Biochemist: Which surface does the nanobody cover, and what are the sequences?

Structural biologist: A mostly helical patch, with an adjoining loop, on a phage tail assembly protein. It mixes charged side chains with exposed leucines.

Target: MNKYLPINIVLQVAKEFDGKELTQLTMRPPTTNDVILSQHHATRVLADGSSHMNEAEAEMHLFAALTGTTREFIGQLEYYDYTQLGKGYDCFLLPLPQYAARCALLFPDSAMESHSPSSEASASESSATGLTTAES

Starting nanobody: EVKLVESGGGLVQPGGSLRLSCAASGSTFIPDFMGWYRQTPGKQRDLVADIGRHGSALYGDSVKGRFTISRDNTKNTVYLQMNSLKPEDTAVYYCYGYRASGPNYWGQGTQVTVSS

In silico complex, binder last:
Amino acid sequence: MNKYLPINIVLQVAKEFDGKELTQLTMRPPTTNDVILSQHHATRVLADGSSHMNEAEAEMHLFAALTGTTREFIGQLEYYDYTQLGKGYDCFLLPLPQYAARCALLFPDSAMESHSPSSEASASESSATGLTTAES
Amino acid sequence: EVKLVESGGGLVQPGGSLRLSCAASGSTFIPDFMGWYRQTPGKQRDLVADIGRHGSALYGDSVKGRFTISRDNTKNTVYLQMNSLKPEDTAVYYCYGYRASGPNYWGQGTQVTVSS
């Protein structure tokens, strides 16, 4: 049975967090609460009483929660490394078969570290192109 | 209501190029993934390429190195640059949009024909 598993994202530039040098970040699968709370953190009440949610701030808060870091730390990542977190997050938005294929293609070291040694041979990069019919 | 509108299909010689476009309209959300499937008569739709909101692209084996997918989130549009076209690329190409929090969307399809 497949399930969503944490994805390890290797940083091109190591960064210090909480007294430890991090060479990679582990992004756990998002829950609904992770998404809602990140949006809440990125919402401001404007002078006219209306509210505005900043999408970019919401994403940074979300990635912080998923990696066990802070919005400030996420904001100091090299932009390339930030974009790799985004690609990891994209995988979690897919149904399980497509998630497994996309994650194995994009983050092969993470898939090897997170899975049993008895992994299926059909999870090779050639089989990662999957044939998918969209649901109506 | 989201609608997907494809354009850019047509007839081209082998070795030629085409660029497909697909715009998503009628929604304030951009799709989480946008992409293209293709279908020949009597066969299932095959993934050609898709691309996530953050640029994570996946290509079918038969098109790697020849096709390039991209998207412009500000225009809610996905593009497929098809180079070095072969007769076996002849198919109806369907735009596809996926949102984790909603229904999947399909375009009406655009014909691509590669023949001399």
């Amino acid at each position: 049975m497949n399930k969503y598993l944490p994805i390890n994202i290797v940083l091109q530039v190591a960064k210090e967090f909480d007294g430890k040098e991090l060479t990679q970040l582990t992004m756990r699968p998002p829950t609904t609460n992770d998404v809602i709370l990140s949006q809440h953190h990125a919402t401001r009440v404007l002078a006219d009483g209306s509210s505005h949610m900043n999408e970019a701030e919401a994403e940074m808060h979300l990635f912080a929660a998923l990696t066990g870091t802070t919005r400030e730390f996420i904001g100091q990542l090299e932009y390339y490394d930030y974009t790799q977190l985004g690609k990891g997050y994209d995988c979690f938005l897919l149904p399980l078969p497509q998630y497994a294929a996309r994650c194995a293609l994009l983050f092969p070291d993470s898939a090897m570290e997170s899975h049993s040694p008895s992994s299926e041979a059909s999870a090779s990069e050639s089989s990662a192109t999957g044939l998918t019919t969209a649901e109506s | 209501e989201v609608k997907l509108v494809e354009s850019g299909g047509g007839l081209v010689q082998p070795g030629g190029s085409l660029r497909l476009s697909c715009a998503a309209s009628g929604s304030t959300f951009i799709p989480d993934f946008m992409g293209w499937y293709r279908q020949t008569p009597g066969k299932q739709r095959d993934l050609v390429a898709d691309i996530g909101r953050h640029g994570s692209a996946l290509y079918g084996d038969s098109v790697k190195g020849r096709f390039t997918i991209s998207r412009d989130n500000t225009k809610n549009t996905v593009y497929l640059q098809m180079n070095s076209l072969k007769p076996e690329d002849t198919a109806v190409y369907y735009c596809y949009g996926y949102r984790a929090s909603g229904p999947n969307y399909w375009g009406q399809g655009t014909q691509v024909t590669v023949s001399s």

Numbering is sequential along each chain. All structures and outcomes here come from prediction, not from an assay.

Biochemist: Each step modifies the best binder so far, the incumbent. What about p.Phe33Ser with p.Leu58Val?

Structural biologist: Phe33 in CDR1 rests against target Asp90, Leu94 and Arg102; Leu58 in CDR2 also meets Arg102. Computed binding goes down, and no reliable pose emerges. Smaller side chains probably leave Arg102 less covered, though either substitution could be responsible.

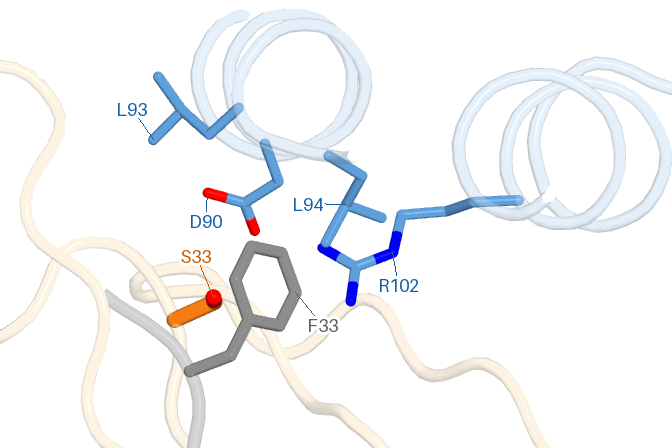
Binder p.Phe33Ser near target Asp90, Leu94 and Arg102, with the old side chain gray, the new orange and target residues blue. Dashes in these pictures mark polar contacts in a single prediction; the description keeps to bonds found in a majority of the models.

Biochemist: And p.Tyr59Phe?

Structural biologist: This CDR2 tyrosine has no consistent target contact. Predicted affinity is essentially unchanged. In a shifted pose, Phe59 reaches target Ala134, Glu135 and Ser136, and binder Ser70 meets target Thr133, without evident benefit. The incumbent stays.

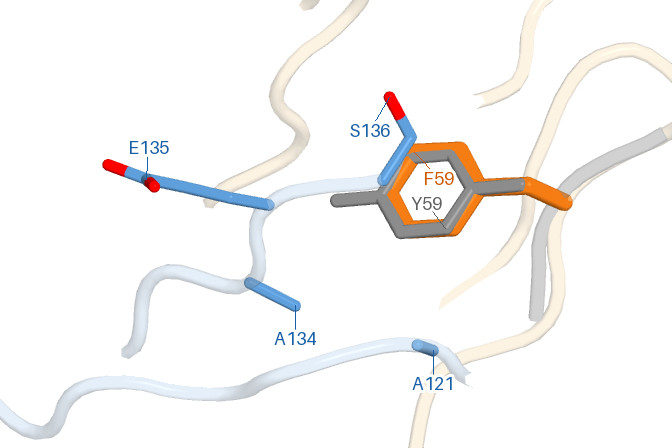
Binder p.Tyr59Phe near target Ala134, Glu135 and Ser136.

Biochemist: What about p.Asp32Val with p.Gly55Asn?

Structural biologist: Asp32 in CDR1 lies against target Leu93; Gly55 in CDR2 grazes target Lys87 and Asp90. Computed binding holds level, so neither is kept. The binder shifts: Val32 touches target Asp90 and Leu93, Asn55 has no stable partner, and Arg53 forms a salt bridge with Asp90, while binder His54 loses three hydrogen bonds. Gains and losses may cancel.

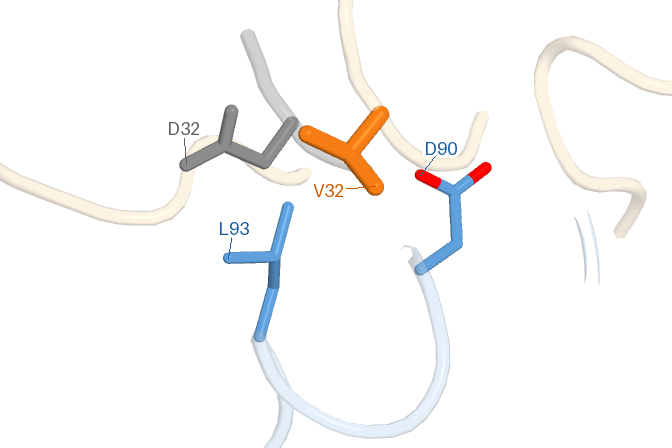
Binder p.Asp32Val near target Asp90 and Leu93.

Biochemist: And p.Arg53Ser?

Structural biologist: In the incumbent, this CDR2 arginine only brushes target Asp90. The variant is predicted to bind more weakly and cannot be placed with confidence. Losing positive charge near Asp90 might matter here, but so faint a contact explains little.

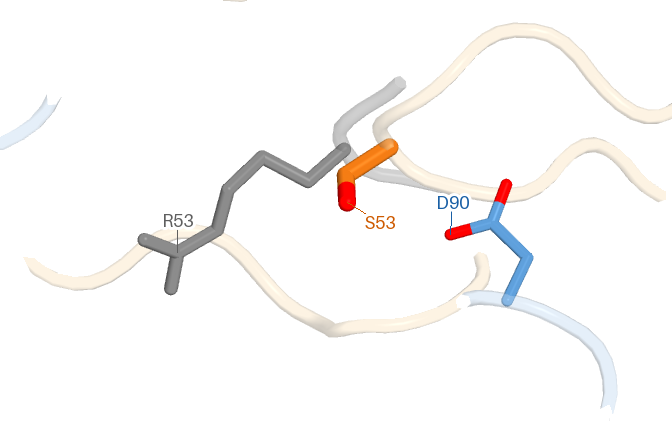
Binder p.Arg53Ser near target Asp90.

Biochemist: How about p.His54Ser with p.Leu58Gln?

Structural biologist: His54 in CDR2 hydrogen-bonds to target Glu59, Asp90 and the Gly86 backbone; Leu58 leans on target Arg102. The pair is disfavored by the calculation, with no dependable pose. Serine probably cannot span histidine's partners, but the polar glutamine may contribute too.

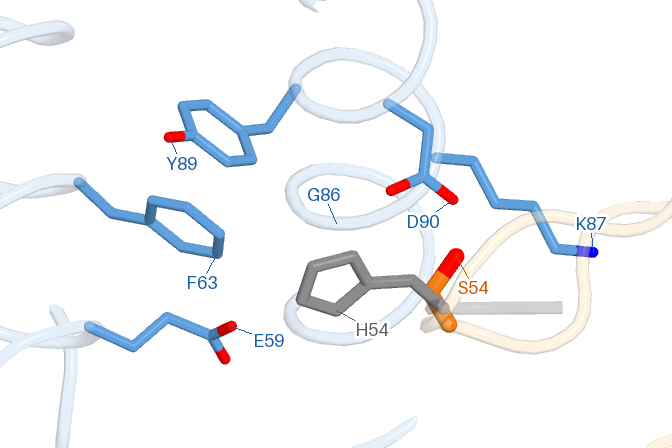
Binder p.His54Ser near target Glu59, Gly86 and Asp90, overlaid on the incumbent's pose.

Biochemist: What does p.Ser56Tyr do?

Structural biologist: Ser56 in CDR2 touches target Lys87 and hydrogen-bonds to Asp90 and, through its backbone, Arg102. Predicted affinity decreases, and the placement becomes uncertain. Tyrosine keeps a hydroxyl, but its ring probably crowds this polar spot.

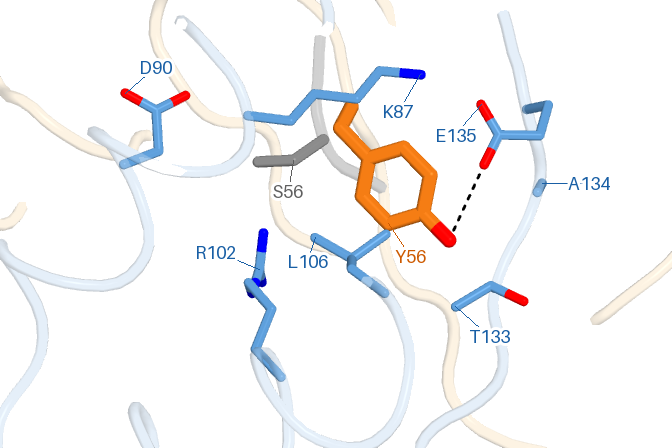
Binder p.Ser56Tyr near target Lys87, Asp90 and Arg102.

Biochemist: And p.Asp32Phe?

Structural biologist: Asp32's partner is target Leu93. Computed binding goes down, leaving no trustworthy pose. A greasy ring might seem to suit leucine, but since valine was tolerated alongside p.Gly55Asn, bulk is the likelier problem.

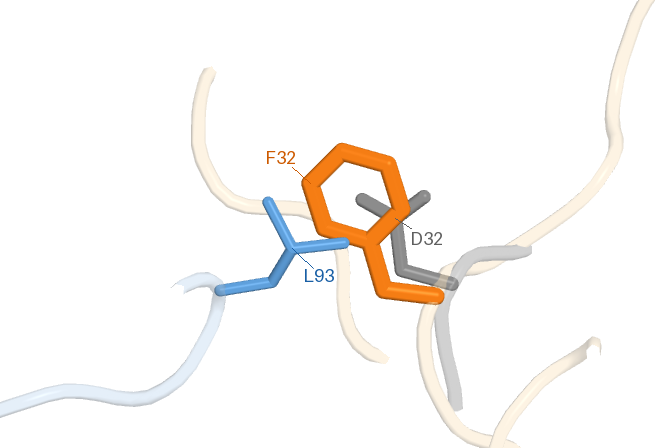
Binder p.Asp32Phe near target Leu93, overlaid on the incumbent's pose.

Biochemist: What about p.Arg53Tyr, p.Tyr96Phe and p.Tyr98Phe together?

Structural biologist: Arg53 skims target Asp90. In CDR3, Tyr96 has no regular partner, while Tyr98 hydrogen-bonds to the target's Leu93 backbone. The trio is disfavored by the calculation and has no clear pose. Phenylalanine lacks the hydroxyl for that bond, but the three effects cannot be separated.

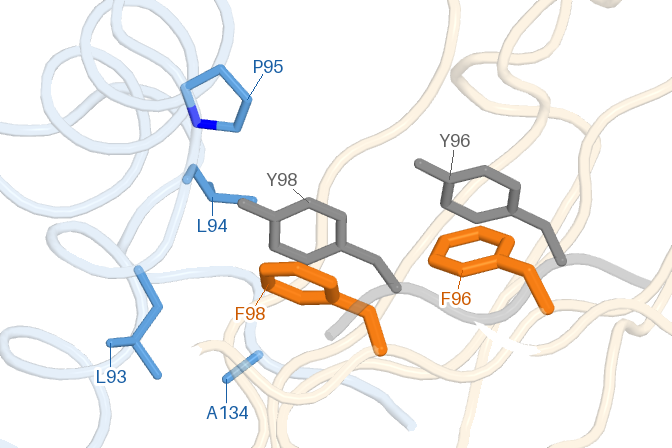
Binder p.Tyr96Phe and p.Tyr98Phe near target Leu93, Leu94 and Pro95.

Biochemist: And p.Pro31Ile?

Structural biologist: Pro31 in CDR1 makes no lasting target contact. Predicted affinity increases, and this becomes the incumbent. The pose shifts, but Ile31 makes none either, so contacts do not explain the gain. Removing proline's backbone constraint may let the loop settle differently.

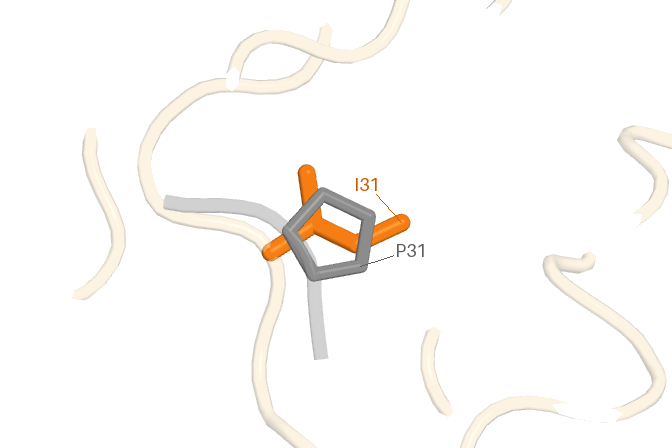
Binder p.Pro31Ile, with no target residue close enough to draw.

Biochemist: How about combining p.Asp32Phe, p.His54Phe and p.Leu58Val?

Structural biologist: Asp32 meets target Leu93, His54 bonds to target Glu59, Gly86 and Asp90, and Leu58 contacts target Arg102. Computed binding goes down sharply, with no credible pose. Phenylalanine at 32 was already unfavorable, and at 54 it cannot make side-chain hydrogen bonds; both may contribute.

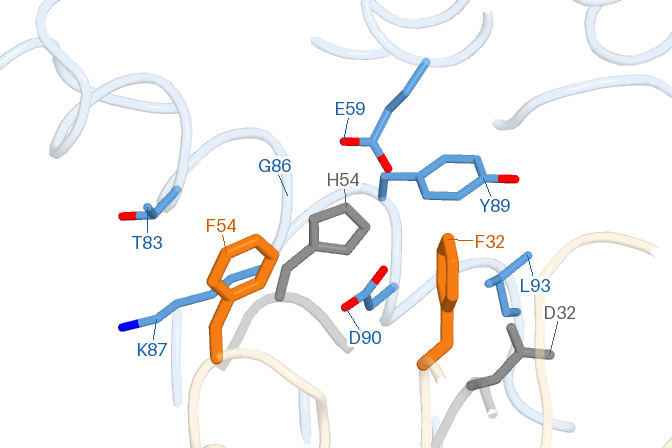
Binder p.Asp32Phe and p.His54Phe near target Glu59, Gly86, Asp90 and Leu93.

Biochemist: And p.Asn104Asp?

Structural biologist: Asn104 in CDR3 has no persistent target contact. The calculation is indifferent, so the incumbent stands. The pose moves, but Asp104 also lacks a partner, which may be why its charge matters little.

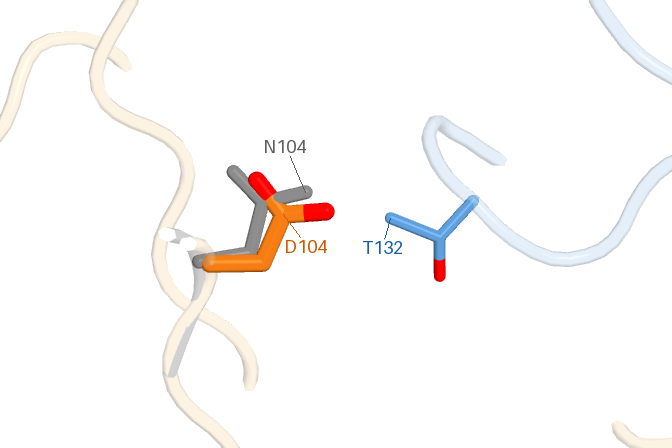
Binder p.Asn104Asp with target Thr132.

Biochemist: What about p.His54Phe alone?

Structural biologist: His54 holds its hydrogen bonds to target Glu59, Gly86 and Asp90. The variant is predicted to bind far more weakly, and its position is unresolved. This substitution alone suffices for a large loss, suggesting that the acidic site needs histidine's polar nitrogens as well as a ring.

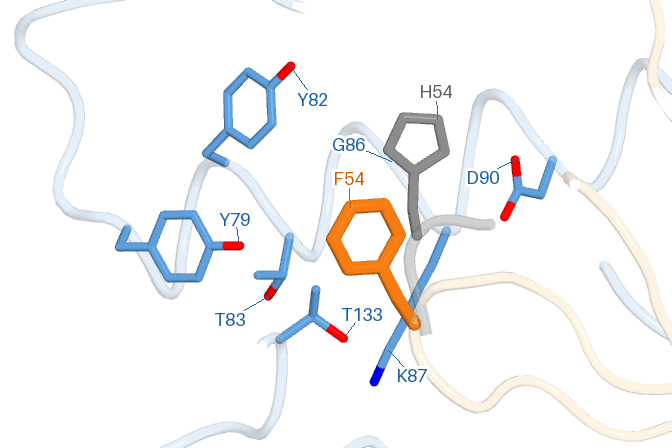
Binder p.His54Phe near target Gly86, Lys87 and Asp90.

Biochemist: And p.Tyr98Glu?

Structural biologist: Tyr98 bonds to the target's Leu93 backbone and now also rests on Leu94. Predicted affinity decreases steeply, without a convincing pose. Glutamate removes the ring and probably puts an unpaired charge against nonpolar side chains.

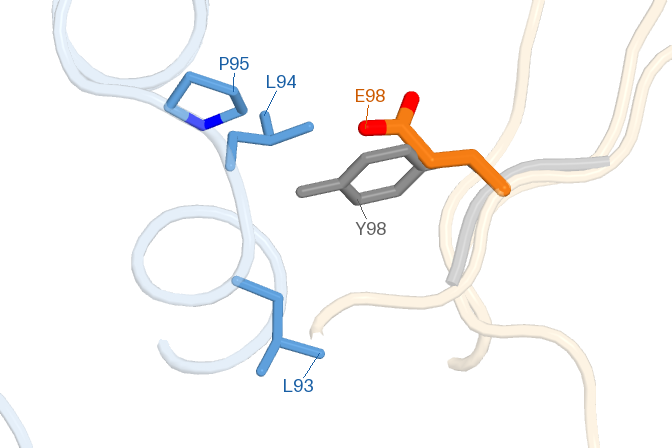
Binder p.Tyr98Glu near target Leu93, Leu94 and Pro95, overlaid on the incumbent's pose.

Biochemist: What about p.Gly55Asn with p.Ala57Ile?

Structural biologist: In CDR2, Gly55 grazes target Lys87 and Asp90, and Ala57 grazes target Arg102, Leu105 and Leu106. Computed binding goes up, and both join the incumbent. The new side chains still make only marginal contact. As the pose shifts, binder Ser56 gains a backbone hydrogen bond to Asp90, while binder Leu58 leaves Arg102. The pair may seat the loop better, but neither earns sole credit.

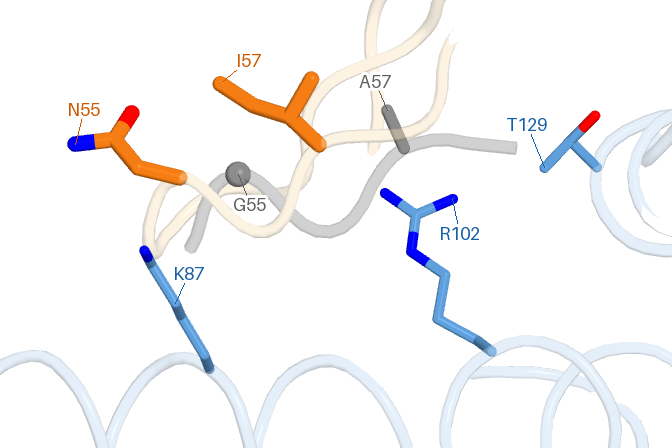
Binder p.Gly55Asn and p.Ala57Ile near target Lys87 and Arg102.

Biochemist: And p.Arg53Ser with p.Asn55Gly?

Structural biologist: Arg53 lightly touches target Asp90 and Leu93, and Asn55 is just within reach of target Lys87 and Asp90. This variant is predicted to bind more weakly. Ser53 retains only a faint Asp90 contact, Gly55 brushes the same partners as asparagine, and binder His54 loses its bond to target Gly86 as the pose moves. A looser loop is possible, but unproven.

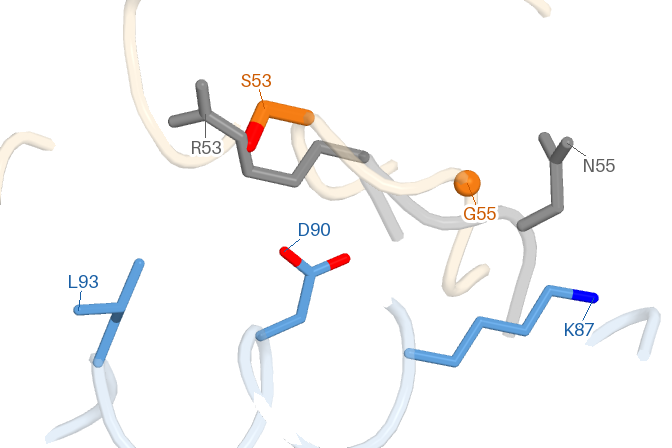
Binder p.Arg53Ser and p.Asn55Gly near target Lys87, Asp90 and Leu93.

Biochemist: How about p.Arg53Ser, p.Tyr59Phe and p.Pro103Gly?

Structural biologist: Arg53 again skims target Asp90 and Leu93; neither Tyr59 nor CDR3's Pro103 has a steady partner. The combination is favored by the calculation and becomes the incumbent. Ser53 grazes Asp90, while Phe59 and Gly103 stay unengaged. The shifted binder even loses the bonds from His54 to target Gly86 and from Tyr98 to target Leu93, so contacts do not explain the gain. Serine's effect at 53 seems to depend on context.

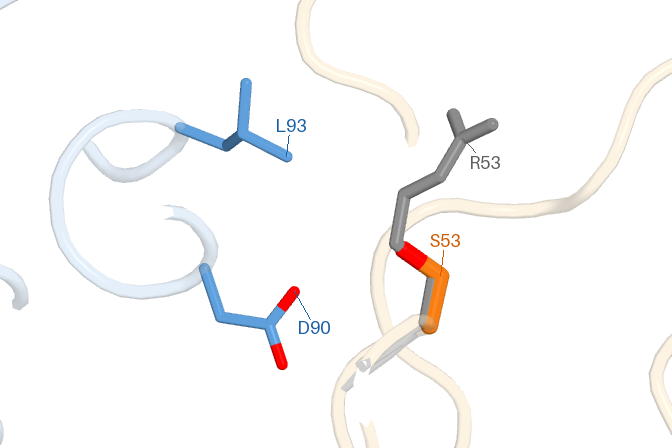
Binder p.Arg53Ser near target Asp90 and Leu93.

Biochemist: And p.Ser53Asn with p.His54Thr?

Structural biologist: Ser53 barely reaches target Asp90; His54 bonds to target Glu59 and Asp90 and nestles against Gly86 and Tyr89. Computed binding goes down heavily, with no reliable placement. Threonine is probably too short to bridge the two acids, though asparagine's share is unknown.

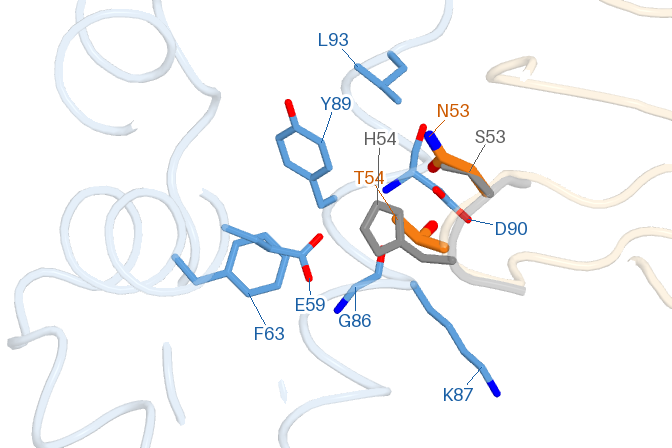
Binder p.Ser53Asn and p.His54Thr near target Glu59, Tyr89 and Asp90, overlaid on the incumbent's pose.

Biochemist: Which design is best overall?

Structural biologist: The incumbent carrying p.Pro31Ile, p.Arg53Ser, p.Gly55Asn, p.Ala57Ile, p.Tyr59Phe and p.Pro103Gly. It is predicted to bind far more tightly than the start, with a confidently modelled interface.

Final nanobody: EVKLVESGGGLVQPGGSLRLSCAASGSTFIIDFMGWYRQTPGKQRDLVADIGSHNSILFGDSVKGRFTISRDNTKNTVYLQMNSLKPEDTAVYYCYGYRASGGNYWGQGTQVTVSS

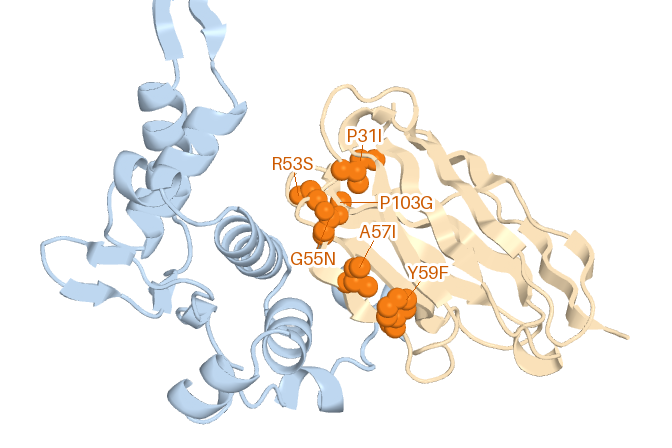
The final complex, with the target pale blue, the binder pale orange and substituted side chains as orange spheres.

Biochemist: So what does this target want?

Structural biologist: The predictions favor histidine at binder position 54, bonding to target Glu59 and Asp90, and a small polar serine at 56, bonding to target Asp90 and Arg102. That arginine also pairs with binder Asp50, which was never varied, and is covered by binder Phe33 and Leu58, which were only changed in combinations. Tyrosine at binder position 98 suits target Leu94 and Pro95; its hydrogen bond appears dispensable. A modest side chain at 32 suits target Leu93.

The calculations argue against replacing His54, putting large rings at 32 or 56, or placing an acid at 98. They favor keeping that core and adjusting the loop residues around it, as with isoleucine at 31 or the Asn55 and Ile57 pair.